A tyrosine sits on a helix of our target, with a proline about one turn before it and an aspartate one turn after. The target is a DUF1054 family protein from Facklamia, and our starting design is a helical minibinder of 84 residues.

Here is the target: MNFDATAFAVFEQDTLATRMEAIQSRIQPVFYHYGDMIAHLIEKELGVEQVPVHVAKHLRRTTNPPESTWVGIGGNQRGYKRFPHFQIGINPEYVFIMLALIDNPDYEKEIAQAWQKKVDQWQQLPADYAVIADHTQLAYQPVSAVDWTNVFERMEHVKKAEFMVGRIVKKGDTVLSDERQLEQWLVETVNQLLPWYQEACAFH

And here is the starting binder: SREESRELLEEAERELDELEEILASTDPEDLDPDALIRFLNRLRERSSGAADDDDALYVLFRSLQRRMRRLYRRIYRIWKEQQQ

A model of the two together, with the target as the first chain:
Amino acid sequence: MNFDATAFAVFEQDTLATRMEAIQSRIQPVFYHYGDMIAHLIEKELGVEQVPVHVAKHLRRTTNPPESTWVGIGGNQRGYKRFPHFQIGINPEYVFIMLALIDNPDYEKEIAQAWQKKVDQWQQLPADYAVIADHTQLAYQPVSAVDWTNVFERMEHVKKAEFMVGRIVKKGDTVLSDERQLEQWLVETVNQLLPWYQEACAFH
Amino acid sequence: SREESRELLEEAERELDELEEILASTDPEDLDPDALIRFLNRLRERSSGAADDDDALYVLFRSLQRRMRRLYRRIYRIWKEQQQ
Repeated sequence: MNFDATAFAVFEQDTLATRMEAIQSRIQPVFYHYGDMIAHLIEKELGVEQVPVHVAKHLRRTTNPPESTWVGIGGNQRGYKRFPHFQIGINPEYVFIMLALIDNPDYEKEIAQAWQKKVDQWQQLPADYAVIADHTQLAYQPVSAVDWTNVFERMEHVKKAEFMVGRIVKKGDTVLSDERQLEQWLVETVNQLLPWYQEACAFH
Repeated sequence: SREESRELLEEAERELDELEEILASTDPEDLDPDALIRFLNRLRERSSGAADDDDALYVLFRSLQRRMRRLYRRIYRIWKEQQQ
């Protein structure tokens, strides 16, 4: 189970139907494999049960094929988007593993206020971490360039502000094609972010 | 309902047993890994909404997740071998 060149090749399918078929057969099995591993890790480390795993379905698309796809880990059996959650995602350029607050999550203001009191700890994130403020775009910001006070102020005051933090690995890196390295990379990232996930979940 | 959740999980269990038998009794060259993956995806989706406060149903659900994880890996290996 990996994200080698054949995983990225799904984005070479030009139609909605052919791309969705390729995503479902090549990508979603990998998402379920590592998504279940992450769900079990969270359950074990935090002493919680029934952490759900949901792949993106792209059901609202009628014409344009998706330019990215992901699995959400967290929330409840009905969904993940209104809750703090982890995502593993892929687009034509990279794979990511992120702690996510997207789609007008519940308690985003309260979470932002709590995290704003801990900016010094956020500044200690390793240099290979990144922030994504718009999950629909490929752009990301390395943590060395992040103004954490401004990010959390935006989360507190801007309705539908999005926040994703974690790591990315570009297409072609051996981390993506070596199953052992991929697993280690995912586990390390989740463990690093797990305290923040736990704090955010406490508001729910 | 709890009854509906139990039926979904028991159905999923029977379908996984059938899939495992197909994989054990069929030459890998004669398998269609894309069709098997689509079957497994559908099965996972139907069972994913069956979570319940009942500890026994949750244990069954997690057991089925582990079986599906192994089957995804096994079918992936078959697909990879067929690409040669």

Every structure and effect I describe is a computed prediction, and none has been checked in the laboratory. Each mutant is made from the best design so far, which I call the current lead.

We begin with Q65K, in the binder's third helix, and it ranks lower than the start. A neutral amide becomes a positive charge, but neither design can be placed reliably on the target, so contacts offer no explanation.

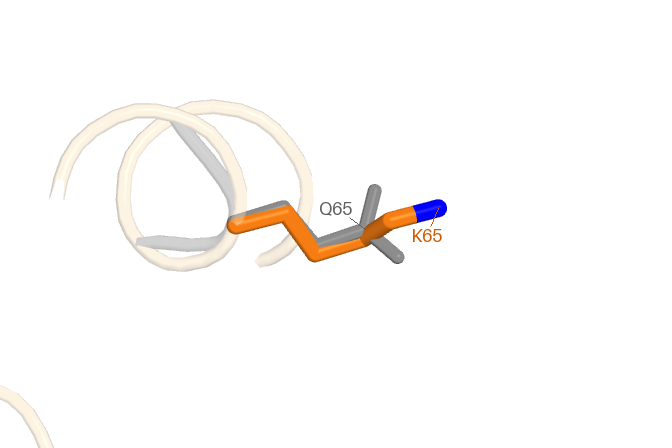
Q65K, with the old binder laid onto the new pose and no target residue near enough to draw; close-ups show the old side chain in gray, the new in orange and target residues in blue. Each close-up shows one of several predicted models, with close polar atoms joined by dashes; the text follows the consensus of the predictions, so the two can differ.

R69K, one turn along that helix, is disfavored by the calculation. Lysine keeps the charge and gives up arginine's broad guanidinium group. The binding geometry remains uncertain, and we keep the starting design.

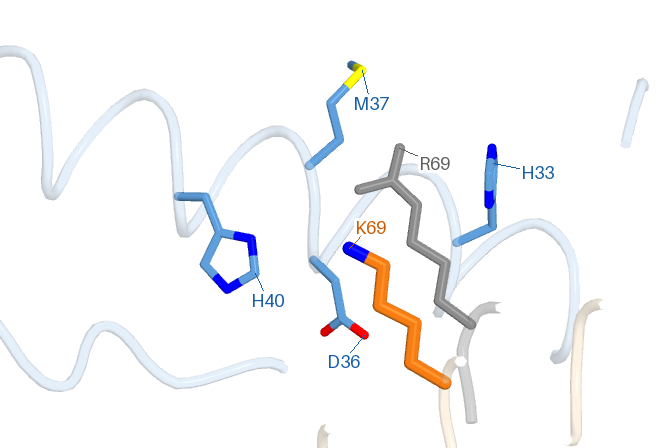
R69K, with target residues His33, Asp36, Met37 and His40.

With E45H, in the second helix, predicted affinity is lower. An acid gives way to a largely neutral ring, but without a dependable complex I cannot say why that matters.

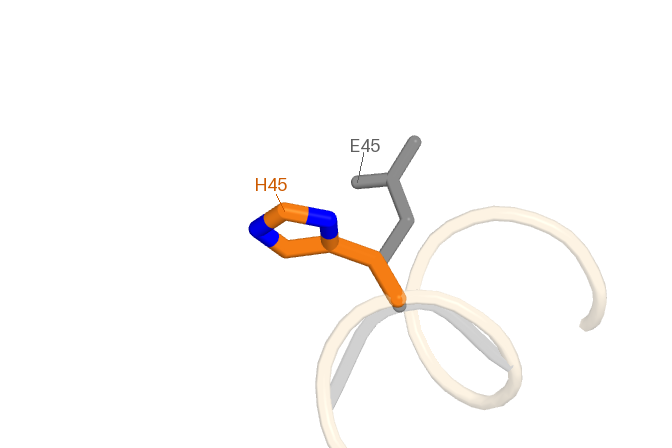
E45H, with the old binder laid onto the new pose and no target residue close enough to show.

Y76W, in the third helix, ranks far higher. The binder now settles into a defined position, with its Trp76 against the target's Met1. Indole offers more nonpolar surface than the tyrosine ring, which plausibly helps anchor this end of the helix. This mutant becomes the current lead.

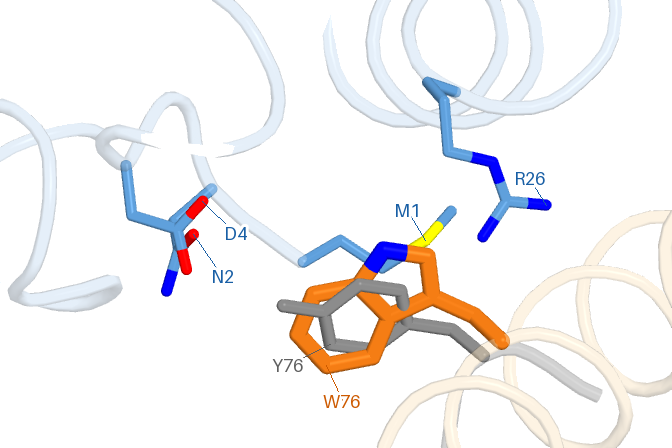
Y76W, with target residues Met1, Asn2, Asp4 and Arg26.

S48Q, in the second helix, is predicted to be beneficial. The serine only grazes the target's Gln77, whereas glutamine hydrogen-bonds to the backbone of Val53, in a target strand. The longer side chain apparently reaches a partner that serine cannot, and we carry it forward.

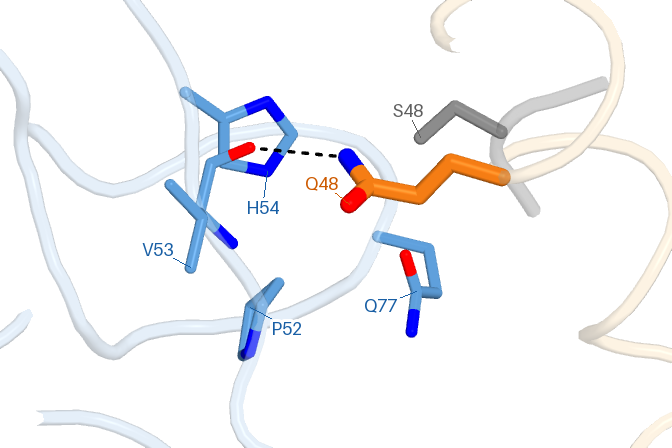
S48Q, with target residues Pro52, Val53, His54 and Gln77.

R44L, a turn earlier, gives much lower predicted affinity. The binder's Arg44 lies against the target's Tyr32, our opening tyrosine, and forms a salt bridge with its Asp36. With leucine, the binder no longer has a reliable placement. A short, branched hydrocarbon presumably lacks the reach and charge to serve both partners, so arginine stays.

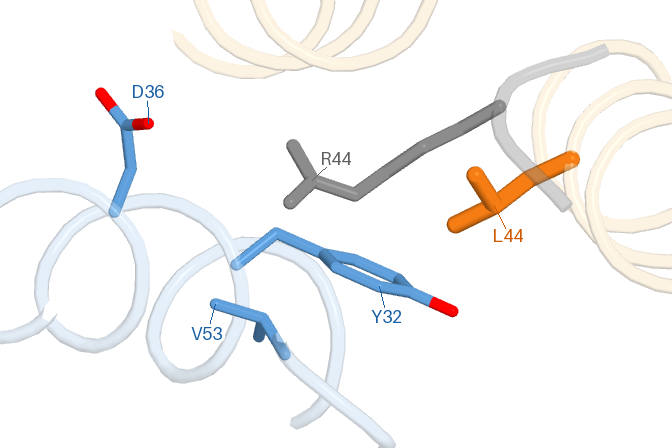
R44L, with target residues Tyr32, Asp36 and Val53.

Q65L, in the third helix, is favored by the calculation. Glutamine only brushes the target's Asp36, and leucine makes no lasting target contact. Elsewhere, however, the binder's Asn41 gains a hydrogen bond to target Gln28, and its Trp76 gains packing against target Pro29. The benefit may be indirect, with leucine, a good helix former, steadying the binder. Leu65 joins the current lead.

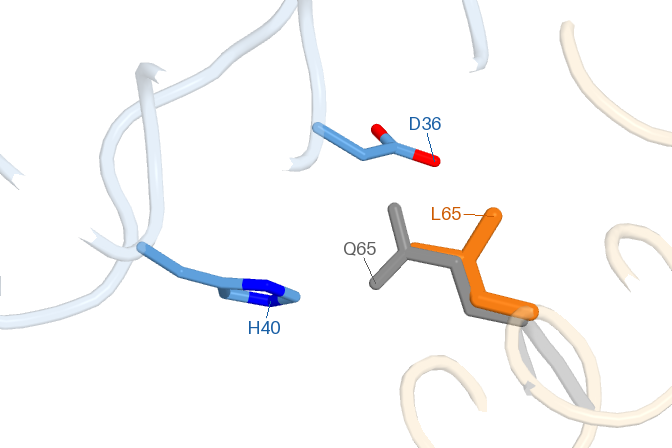
Q65L, with target residues Asp36 and His40.

D52E, in the loop between the second and third helices, is predicted to be neutral. Both acids rest against the target's Gln77, and the longer glutamate adds a salt bridge to its Arg78. Meanwhile, binder Arg73 gains a hydrogen bond to target His33, and binder Glu45 loses its packing against target Lys57. These changes may offset one another, and we keep aspartate.

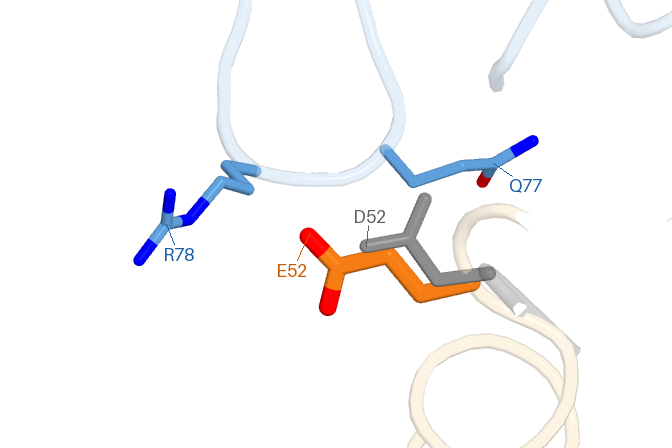
D52E, with target residues Gln77 and Arg78.

For I37F, in the second helix, predicted affinity is higher. Both side chains sit against the target's Ser25 and Pro29, but an aromatic face often pairs well with a proline ring and may fit this patch better. That is an inference, since no new partner appears. Indeed, binder Asp34 loses its salt bridge to target Arg26, while binder Trp76 and Trp79 lose contact with target Pro29 and Thr6, respectively. Phe37 is carried forward.

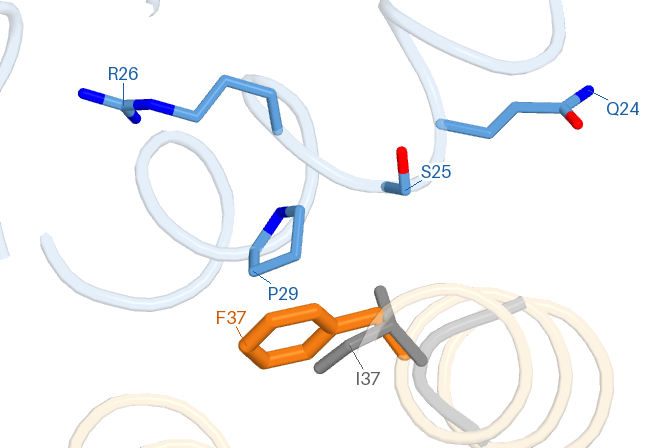
I37F, with target residues Gln24, Ser25, Arg26 and Pro29.

R69V, in the third helix, ranks lower. Arginine lies against the target's Asp36, which valine hardly reaches, and the binder's Gln48 also loses a hydrogen bond to target His54. A long, positive side chain seems suited to this acidic neighbor. Recall that lysine was disfavored here too, in the starting design, so charge alone may not suffice.

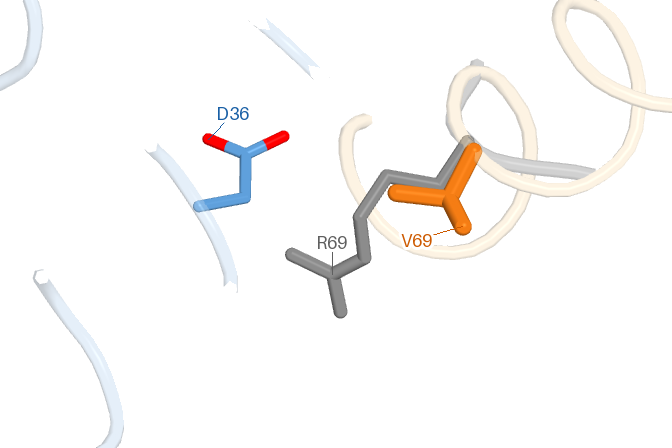
R69V, with target residue Asp36.

D34P, early in the second helix, leaves the ranking about the same. Aspartate rests on the target's Ser25, and proline only skims it. Binder Trp79 picks up contact with that serine, and binder Lys80 forms a salt bridge with target Asp4, while the bridge from binder Arg73 to target Glu179 disappears. Proline is often tolerated near the start of a helix, which may apply here. The current lead stands.

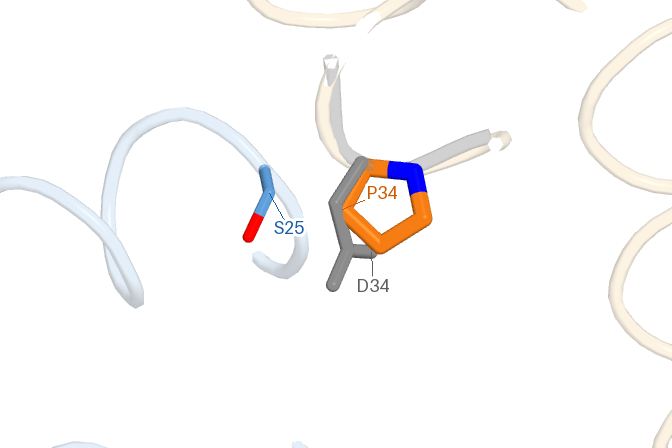
D34P, with target residue Ser25.

The calculation is indifferent to R38I, a turn further along. Arginine contacts the target's Gln24, and isoleucine contacts both Gln24 and Ser25, while binder Arg73 again loses its bridge to target Glu179. Position 38 apparently does not need a charge, but the replacement offers no clear gain and is not kept.

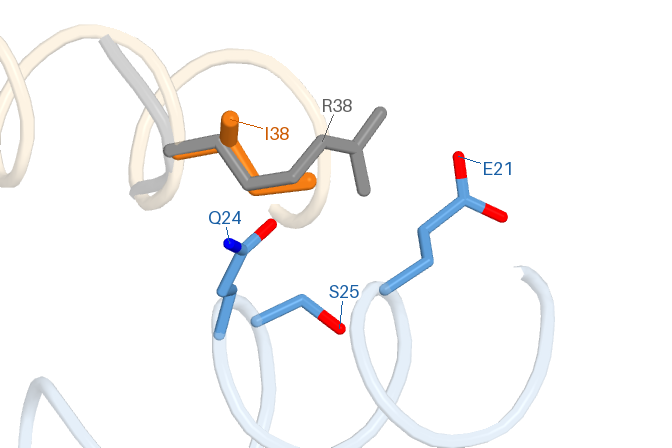
R38I, with target residues Glu21, Gln24 and Ser25.

L16I, in the first helix, ranks about level with the current lead. Neither isomer has a persistent contact with the target, and we retain leucine. The bridge from binder Arg73 to target Glu179 drops out here as well, which suggests that it contributes little.

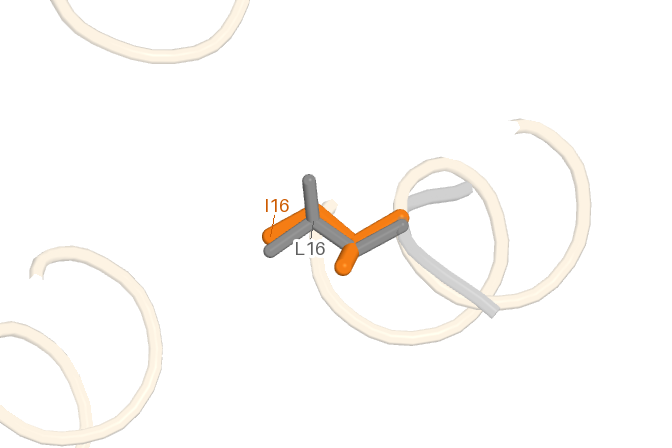
L16I, with no target residue near enough to draw.

E45M, in the second helix, is predicted to be deleterious. Glutamate hydrogen-bonds to the target's Tyr32, and both lies along its Lys57 and pairs with that lysine's charge. Methionine preserves only the packing. The carboxylate therefore seems to be what counts, consistent with the earlier result for histidine, and Glu45 stays.

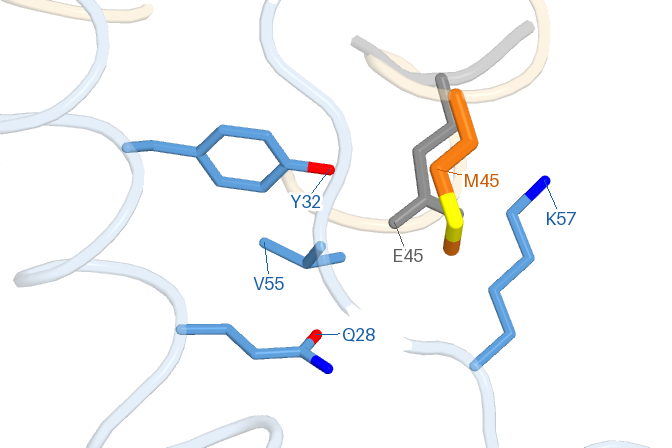
E45M, with target residues Gln28, Tyr32, Val55 and Lys57.

F37L, on the same helix, is strongly disfavored by the calculation. Phenylalanine covers the target's Ser25 and Pro29, whereas the leucine mutant has no trustworthy bound arrangement. Isoleucine supported a defined complex here, though it ranked below phenylalanine. I infer that shape matters as well as hydrophobicity, with the flat ring fitting best of the three.

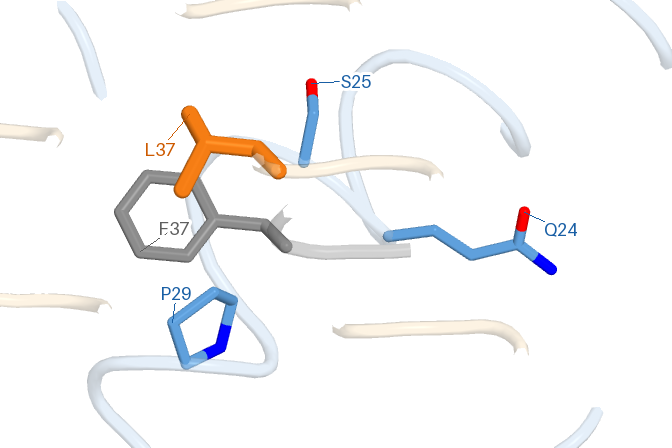
F37L, with target residues Gln24, Ser25 and Pro29.

With V59R, in the third helix, predicted affinity is essentially unchanged. Neither side chain engages the target consistently, which may be why so large a chemical change is tolerated. Binder Arg73 gains a hydrogen bond to target His33 without evident benefit, and valine remains.

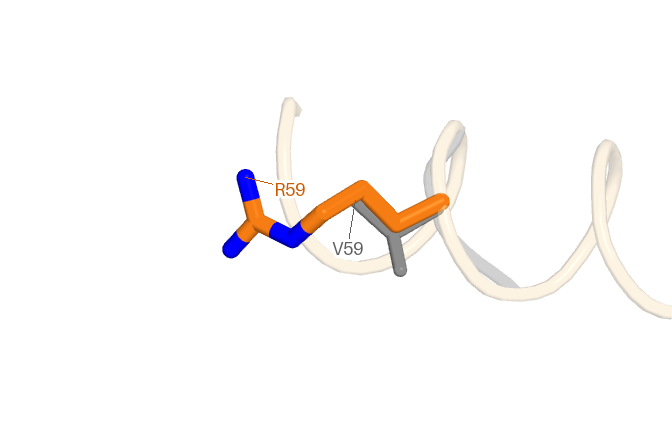
V59R, with no target residue close enough to show.

The best design overall is therefore Y76W+S48Q+Q65L+I37F. It ranks far higher than the start, and its interface is predicted with confidence.

Its sequence is: SREESRELLEEAERELDELEEILASTDPEDLDPDALFRFLNRLRERSQGAADDDDALYVLFRSLLRRMRRLYRRIWRIWKEQQQ

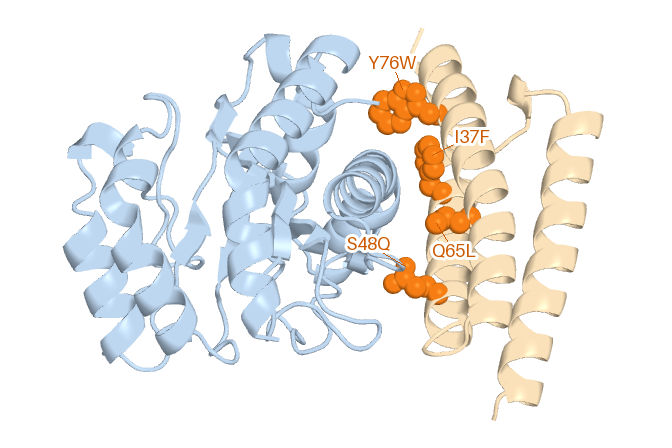
The whole final complex, with the target in pale blue, the binder in pale orange and the side chains that differ from the start as orange spheres.

So what does this target want from a binder? The predictions favor large aromatic side chains at two places: phenylalanine at binder position 37, over target Ser25 and Pro29, and tryptophan at 76, which in the final complex lies against target Met1, Arg26 and Val30.

Around the target's Tyr32, they favor complementary charges. Binder Arg44 pairs with target Asp36, binder Arg69 rests against the same acid, and binder Glu45 links the tyrosine with target Lys57. Glutamine at binder position 48 supplies hydrogen bonds to the target strand at Val53 and His54, while leucine at 65 seems to help indirectly.

The predictions argue against leucine at binder position 37, lysine at 65 or 69, and trading the charged side chains at 44, 45 or 69 for the uncharged ones tried here. New salt bridges from binder positions 52 and 80 bring no net gain in these mutants. What the calculation favors is aromatic packing at 37 and 76, with the charged network around the target's tyrosine left intact.